# Designing a minibinder for a ribonuclease P protein

The target is the protein component of ribonuclease P from Candidatus Staskawiczbacteria. Its site spans strands, helices and loops, with hydrophobic side chains among many lysines and arginines.

Target sequence: MLPKINRLTKKKDFDAVFKRGETIKNDFLVCKSMGNHLPEGRFGFIVSKKVSSKATQRNKIKRRLRDAAFYELKNLKKPADVVIIALPQINKKEFLEIQAAIAKFFKKI

Starting binder, 82 residues: GEEEENSNYSELDLEIMRYLADDLVEIGKEKGDEELLRKAKRLERLFEKGASGEEIQKQFLSVMSYMMKNGLYDDFIDASDQ

Modelled complex:
């Protein structure tokens, strides 16, 4: 779903987001972001074992986050490097709730 | 102003790094990677002694860097490796 050009893949770019990125959150997601000098937004996703001890469930949640980020690209006002971190309450959320939260975060970036 | 906002931002960042740090120790144990485990436990000790945010951030990024370099990341972080 999320194209390769929209994936945050390099160690130094992840490091930069964690070191200097802005942080916003709600009850089930944390969003760390930093403007980039590229034509595209790039996204990384982290799902803690606190969300689920099962790798298959964590991968399902990552796929939902990737899909939501892709659907909401139009709401990203400026190109940014973004890391999205799931919190345990995400287990209680429907896909549309996840998508709405990501839209809200992207409008704030 | 900016100092106060950065201080609150730093406190949230520390909270997030603390949240993720437990995973790093568990990954070290599961992968049987002694260097990862050593690095992750050092991070845990820095939190326990109340080290500075800068010191904690440095160690956190060192652990993440090690994981990415050694391909220990796929299950925890959704980032493409080579």

All structures and binding effects here are computed, not measured. Each step makes replacements in the working design, the best binder so far, and is compared with it.

## Phe76 to Leu

Phe76 to Leu rates as neutral for predicted binding. This loop position still rests on target Ile46, though its backbone hydrogen bond with Val47 goes. Phenylalanine stays.

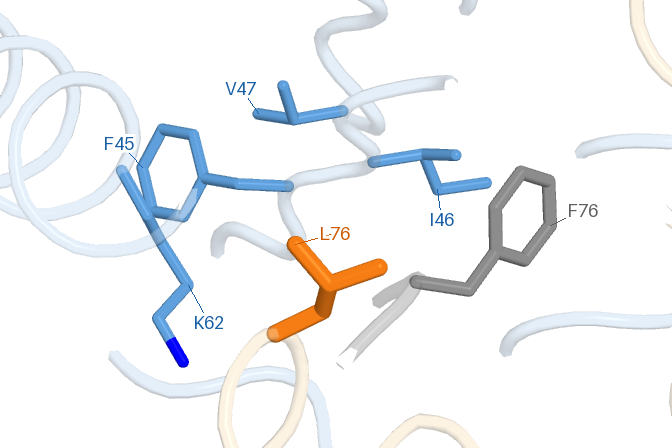
Phe76 to Leu overlaid near target Ile46 and Val47, with the old side chain gray, the new one orange and target residues blue. Each close-up shows one of several predicted models, with close polar atoms joined by dashes; the text goes by what most predictions agree on, which may be fewer bonds.

## Tyr9 to Asn, Gln57 to Asp, Ser65 to Gln, Met68 to Ile

These replacements make the modelled binder far less sticky and are dropped. The pose shifts, and in helix 3, position 57 loses its hydrogen bond to the target's Lys19 backbone, 65 leaves Lys11 and 68 leaves Phe14. No single replacement can be blamed.

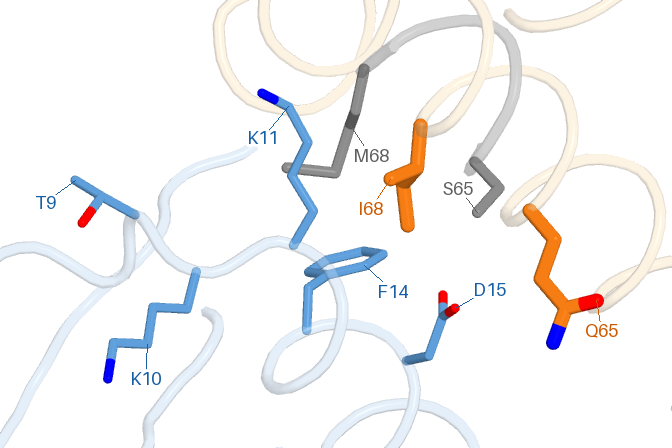
Met68 to Ile and Ser65 to Gln near target Lys11, Phe14 and Asp15.

## Tyr9 to Phe

Tyr9 to Phe is predicted to be neutral and is not kept. Neither ring makes lasting contact with the target from this helix 1 position.

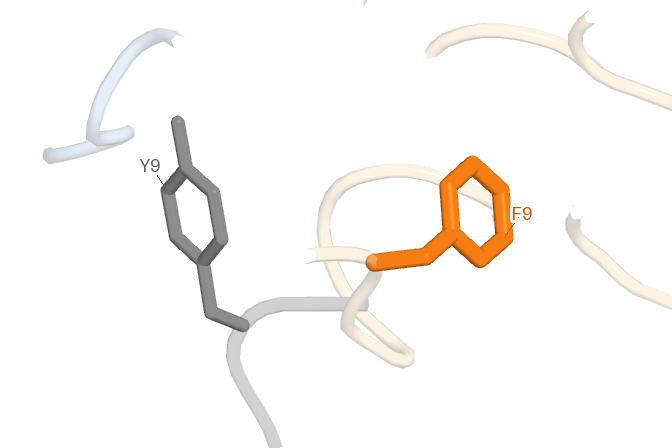
Tyr9 to Phe, with the old binder overlaid on the new pose.

## Tyr9 to Asp, Leu12 to Glu, Glu26 to Ser, Phe76 to Leu

The computed result of this set is impaired binding, so it is dropped. Glu12 still lies against target Thr23 and Lys25, but Leu76 again lacks the bond to Val47. Binder Leu20 and Asp22 also stop packing against target Phe18 and Lys50, respectively. Leu76 was neutral alone, so the other replacements probably contribute.

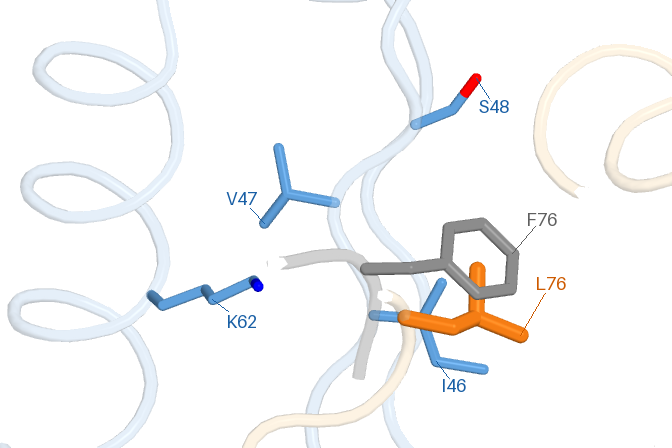
Phe76 to Leu near target Ile46, Val47 and Ser48.

## Leu12 to Val, Asp23 to Ile, Ser65 to Asn, Ala79 to Met

This combination is a loser for predicted binding and is set aside. In helix 1, Ile23 cannot make aspartate's hydrogen bonds to target Ser48 and the Lys49 backbone, and the pose moves. That may outweigh Met79's new packing against target Thr9 and Phe14.

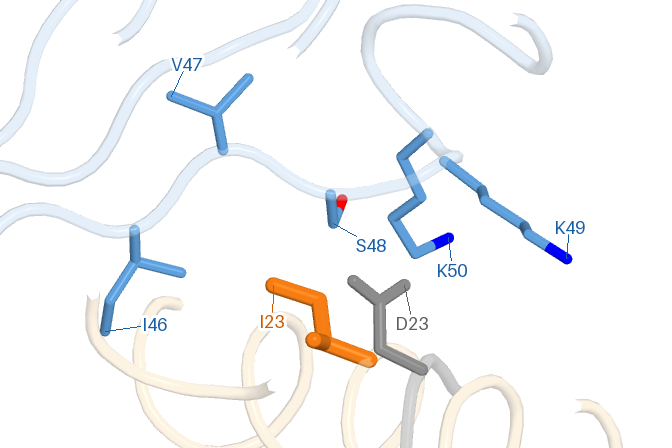
Asp23 to Ile near target Ser48 and Lys49.

## Ile77 to Leu

Ile77 to Leu leaves the modelled binder about as sticky as before and is not kept. Either hydrophobic side chain reaches target Phe14 and Ile46 from the loop.

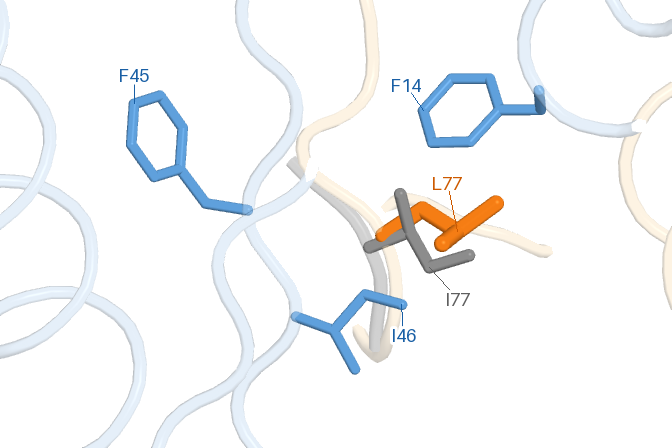
Ile77 to Leu near target Phe14, Phe45 and Ile46.

## Leu12 to Val, Ile16 to Phe, Gln57 to Phe, Met68 to Leu

These replacements are predicted to be highly detrimental and are dropped. Phe16 reaches beyond target Val30 to Phe18, Lys32 and Ile85, but binder Leu20 loses Phe18. Val12 leaves target Lys25, and Phe57 gives up the hydrogen bond to Lys19. The added rings may disturb an existing fit.

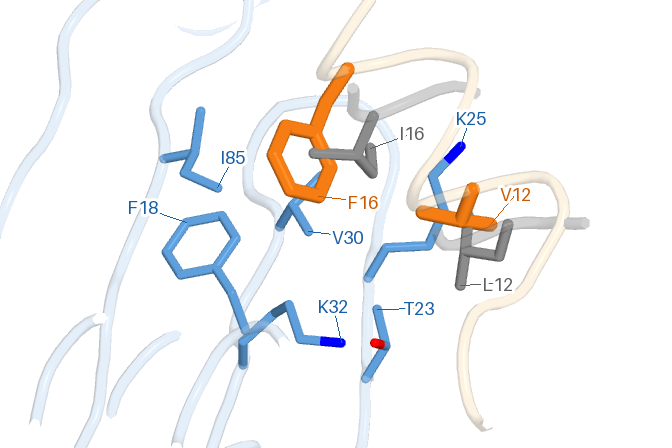
Ile16 to Phe and Leu12 to Val near target Phe18, Thr23, Lys25 and Val30.

## Asn6 to Gly

Asn6 becomes Gly, with no net effect on computed binding. Neither residue engages the target from this early part of helix 1, and asparagine stays.

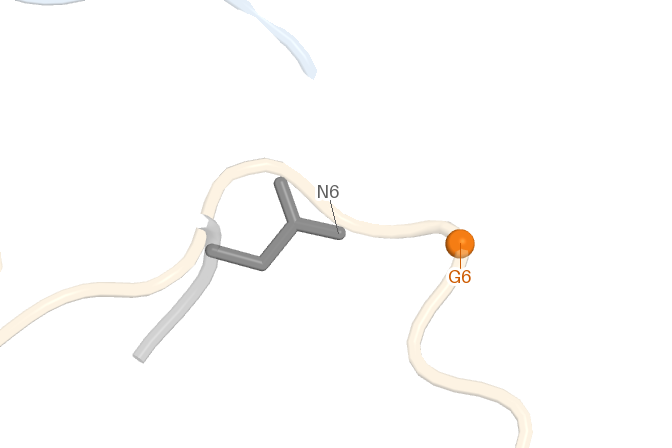
Asn6 to Gly, with the old binder overlaid on the new pose.

## Asp23 to Tyr

Asp23 to Tyr loses heavily in predicted binding and is rejected. The ring lies along target Ile46, Val47 and Ser48, but the hydrogen bonds to Ser48 and Lys49 made by aspartate vanish, and the pose shifts. A small hydrogen-bond acceptor seems to suit this spot better than bulk.

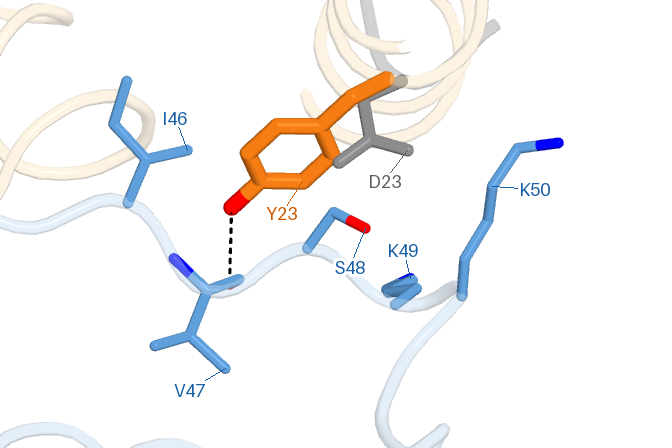
Asp23 to Tyr near target Ile46, Val47, Ser48 and Lys49.

## Met64 to Phe

Met64 to Phe makes the modelled binder stickier and joins the working design. Methionine has no stable target contact from this helix 3 position, whereas phenylalanine meets target Phe14, Phe18 and Ile46. Its broad, rigid ring probably fills space over this hydrophobic patch.

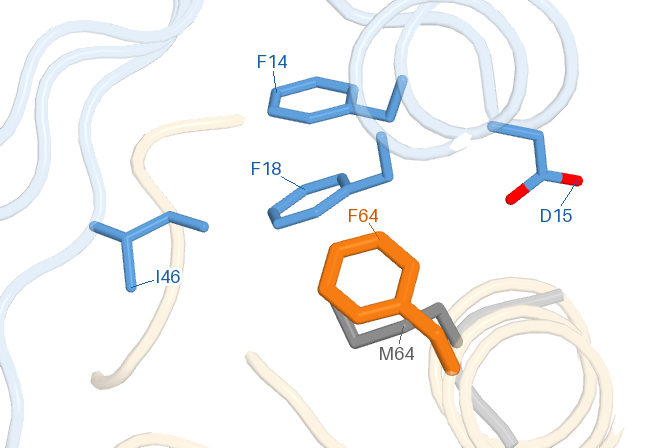
Met64 to Phe near target Phe14, Phe18 and Ile46.

## Leu12 to His, Asp13 to Leu, Tyr19 to Ser, Asp23 to Leu

This set is expected to be highly detrimental and is dropped. The binder cannot be placed reliably, so its new contacts are unknown. Helix 1 plausibly loses too many anchors, including Asp13's salt bridge to target Lys32, Tyr19's extensive packing and Asp23's hydrogen bonds.

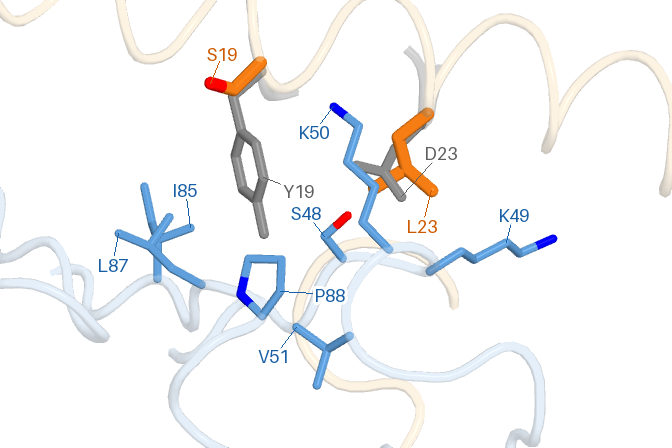
Tyr19 to Ser and Asp23 to Leu, laid onto the earlier pose near target Ser48, Lys50 and Pro88.

## Asp13 to Ala, Gln57 to Ala, Leu61 to Ile, Phe76 to Leu

A large predicted impairment follows these replacements, and none is kept. Ala13 loses the polar links to target Thr23 and Lys32, and Ala57 those to the Phe18 and Lys19 backbone. Ile61 keeps target Asp15 but leaves Lys19. The missing polar bonds are a plausible cause, though not an isolated one.

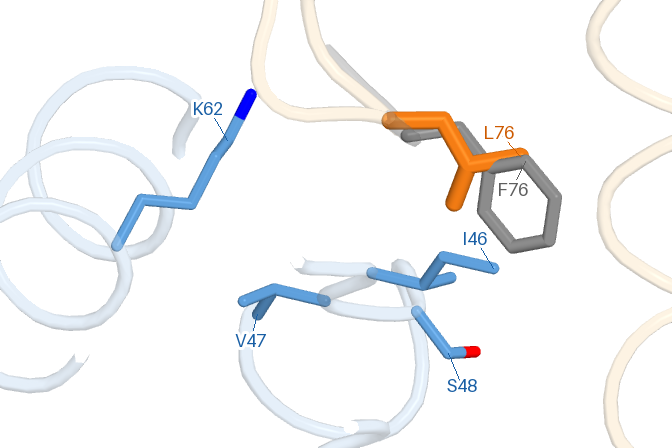
Phe76 to Leu near target Ile46, Val47 and Ser48.

## Lys49 to Ala

Binder Lys49 to Ala rates as neutral for predicted binding and is not adopted. This helix 2 position stays off the interface with either residue.

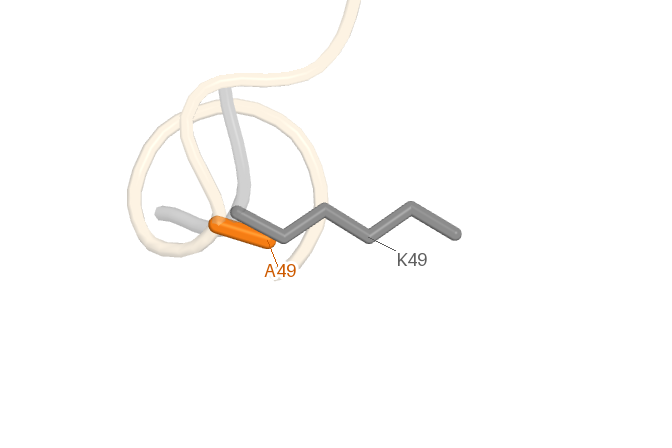
The binder's Lys49 to Ala replacement.

## Asp78 to Ser

Asp78 to Ser renders the modelled binder less sticky, so aspartate stays. The loop keeps its backbone bond with target Phe45, but the salt bridge to Arg66 becomes a hydrogen bond, and binder Asp75 loses its bridge to target Arg58. This basic patch appears to favor a negative charge.

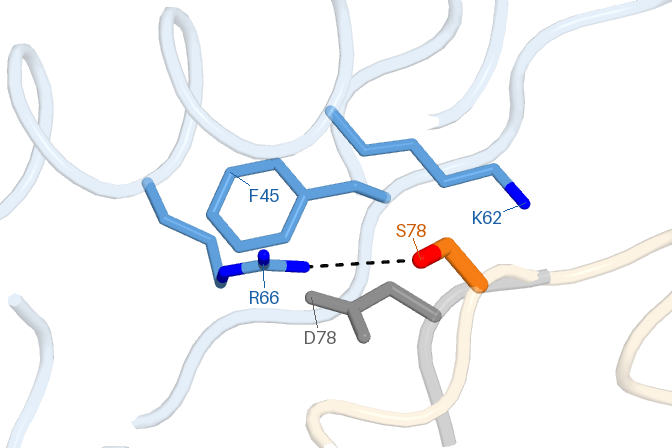
Asp78 to Ser near target Phe45, Lys62 and Arg66.

## Asp13 to Glu, Met17 to Thr, Glu30 to Arg, Ile77 to Arg

These replacements are predicted to harm binding greatly and are dropped. No dependable pose emerges. Previously, Glu30 pairs with target Lys49 and Ile77 sits against Phe14 and Ile46, so the arginines may bring repulsion at one spot and bury a charge at the other.

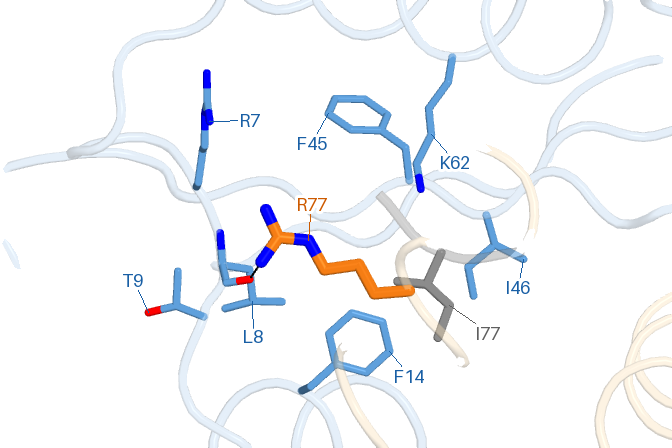
Ile77 to Arg near target Phe14, Phe45 and Ile46.

## Tyr19 to Asp

Tyr19 becomes Asp, and computed binding falls sharply, leaving no trustworthy pose. Tyrosine, which stays, fits against target Ser48, Lys50, Ile85, Leu87 and Pro88 and hydrogen-bonds to the Ala86 backbone. A short acid apparently cannot do that job, even on a basic target.

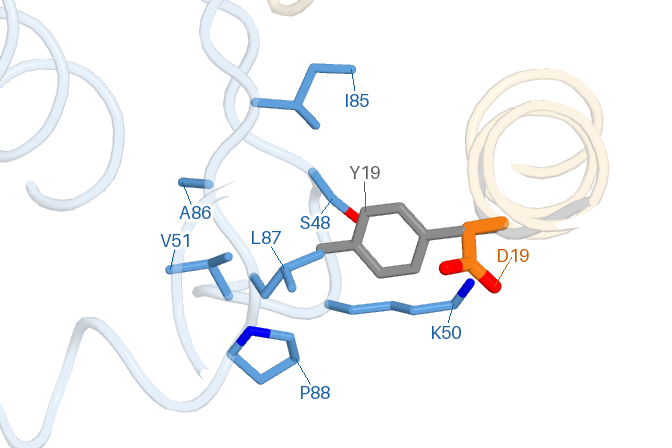
Tyr19 to Asp, laid onto the earlier pose near target Lys50, Ala86, Leu87 and Pro88.

## Asp81 to Asn

Asp81 to Asn comes out neutral for predicted binding and is not kept. This tail position trades a glancing contact with target Arg7 for a backbone hydrogen bond to Lys4, without evident benefit.

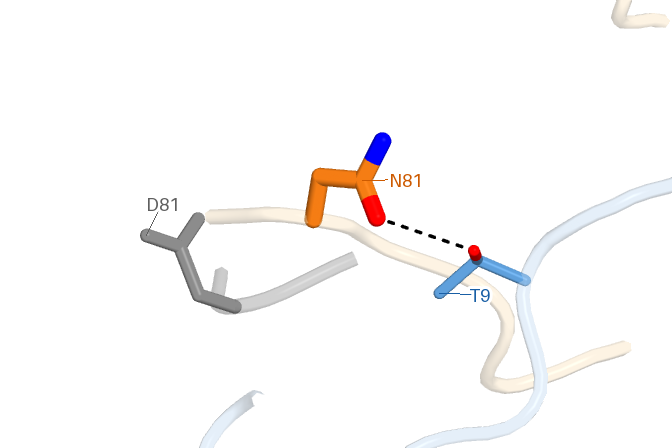
Asp81 to Asn overlaid near target Thr9.

## Ser7 to Ile, Asn8 to Asp, Leu61 to Ile, Ile77 to Val

Together these make the modelled binder stickier, and all four enter the working design. Ile61 adds target Phe18 to its contacts with Asp15 and Lys19, Val77 retains Phe14 and Ile46, and binder positions 7 and 8 remain off the interface. The added packing may help, but Ile61 also appears in an earlier losing set, so credit cannot be assigned.

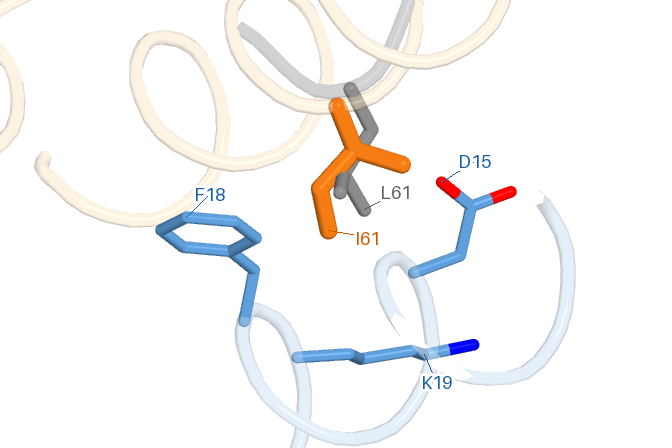
Leu61 to Ile near target Asp15, Phe18 and Lys19.

## Asp74 to Pro

Asp74 to Pro is predicted to be highly detrimental and is rejected. A faint contact with target Lys62 goes, as does binder Phe76's packing against target Val47. These losses hardly explain so large a drop; proline may constrain the loop's backbone unfavorably.

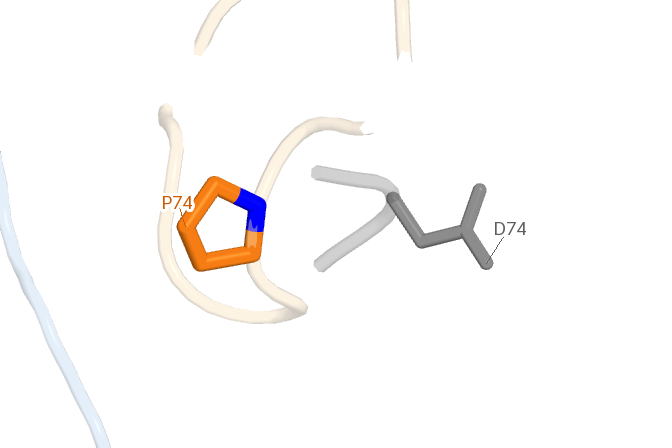
Asp74 to Pro, with the old binder overlaid on the new pose.

## The final design and what the target favors

The best design carries Ser7 to Ile, Asn8 to Asp, Leu61 to Ile, Met64 to Phe and Ile77 to Val. It is predicted to bind far better than the start, with a confidently modelled interface.

Final sequence: GEEEENIDYSELDLEIMRYLADDLVEIGKEKGDEELLRKAKRLERLFEKGASGEEIQKQFISVFSYMMKNGLYDDFVDASDQ

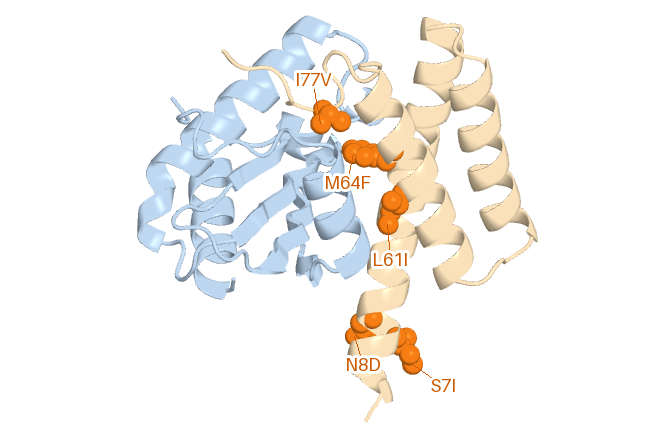
The final complex, with the target pale blue, the binder pale orange and the replaced side chains as orange spheres.

The predictions favor hydrophobic cover over target Phe14, Phe18 and Ile46: an aromatic ring at binder position 64, supported by Leu20, Phe60, Ile61, Met68, Phe76 and an aliphatic residue at 77. Along helix 1, they favor tyrosine at 19 and a small hydrogen-bonding aspartate at 23.

They also favor acids facing the target's basic residues, most directly Asp78 opposite target Arg66, with binder Asp13, Asp22, Glu30 and Asp75 forming further salt bridges. Support for keeping Asp13 and Gln57 comes only from combined replacements. The changes to avoid are shrinking Tyr19, placing bulky or hydrophobic residues at 23, removing the charge at 78, putting proline at 74 and, less certainly, adding arginines at the interface.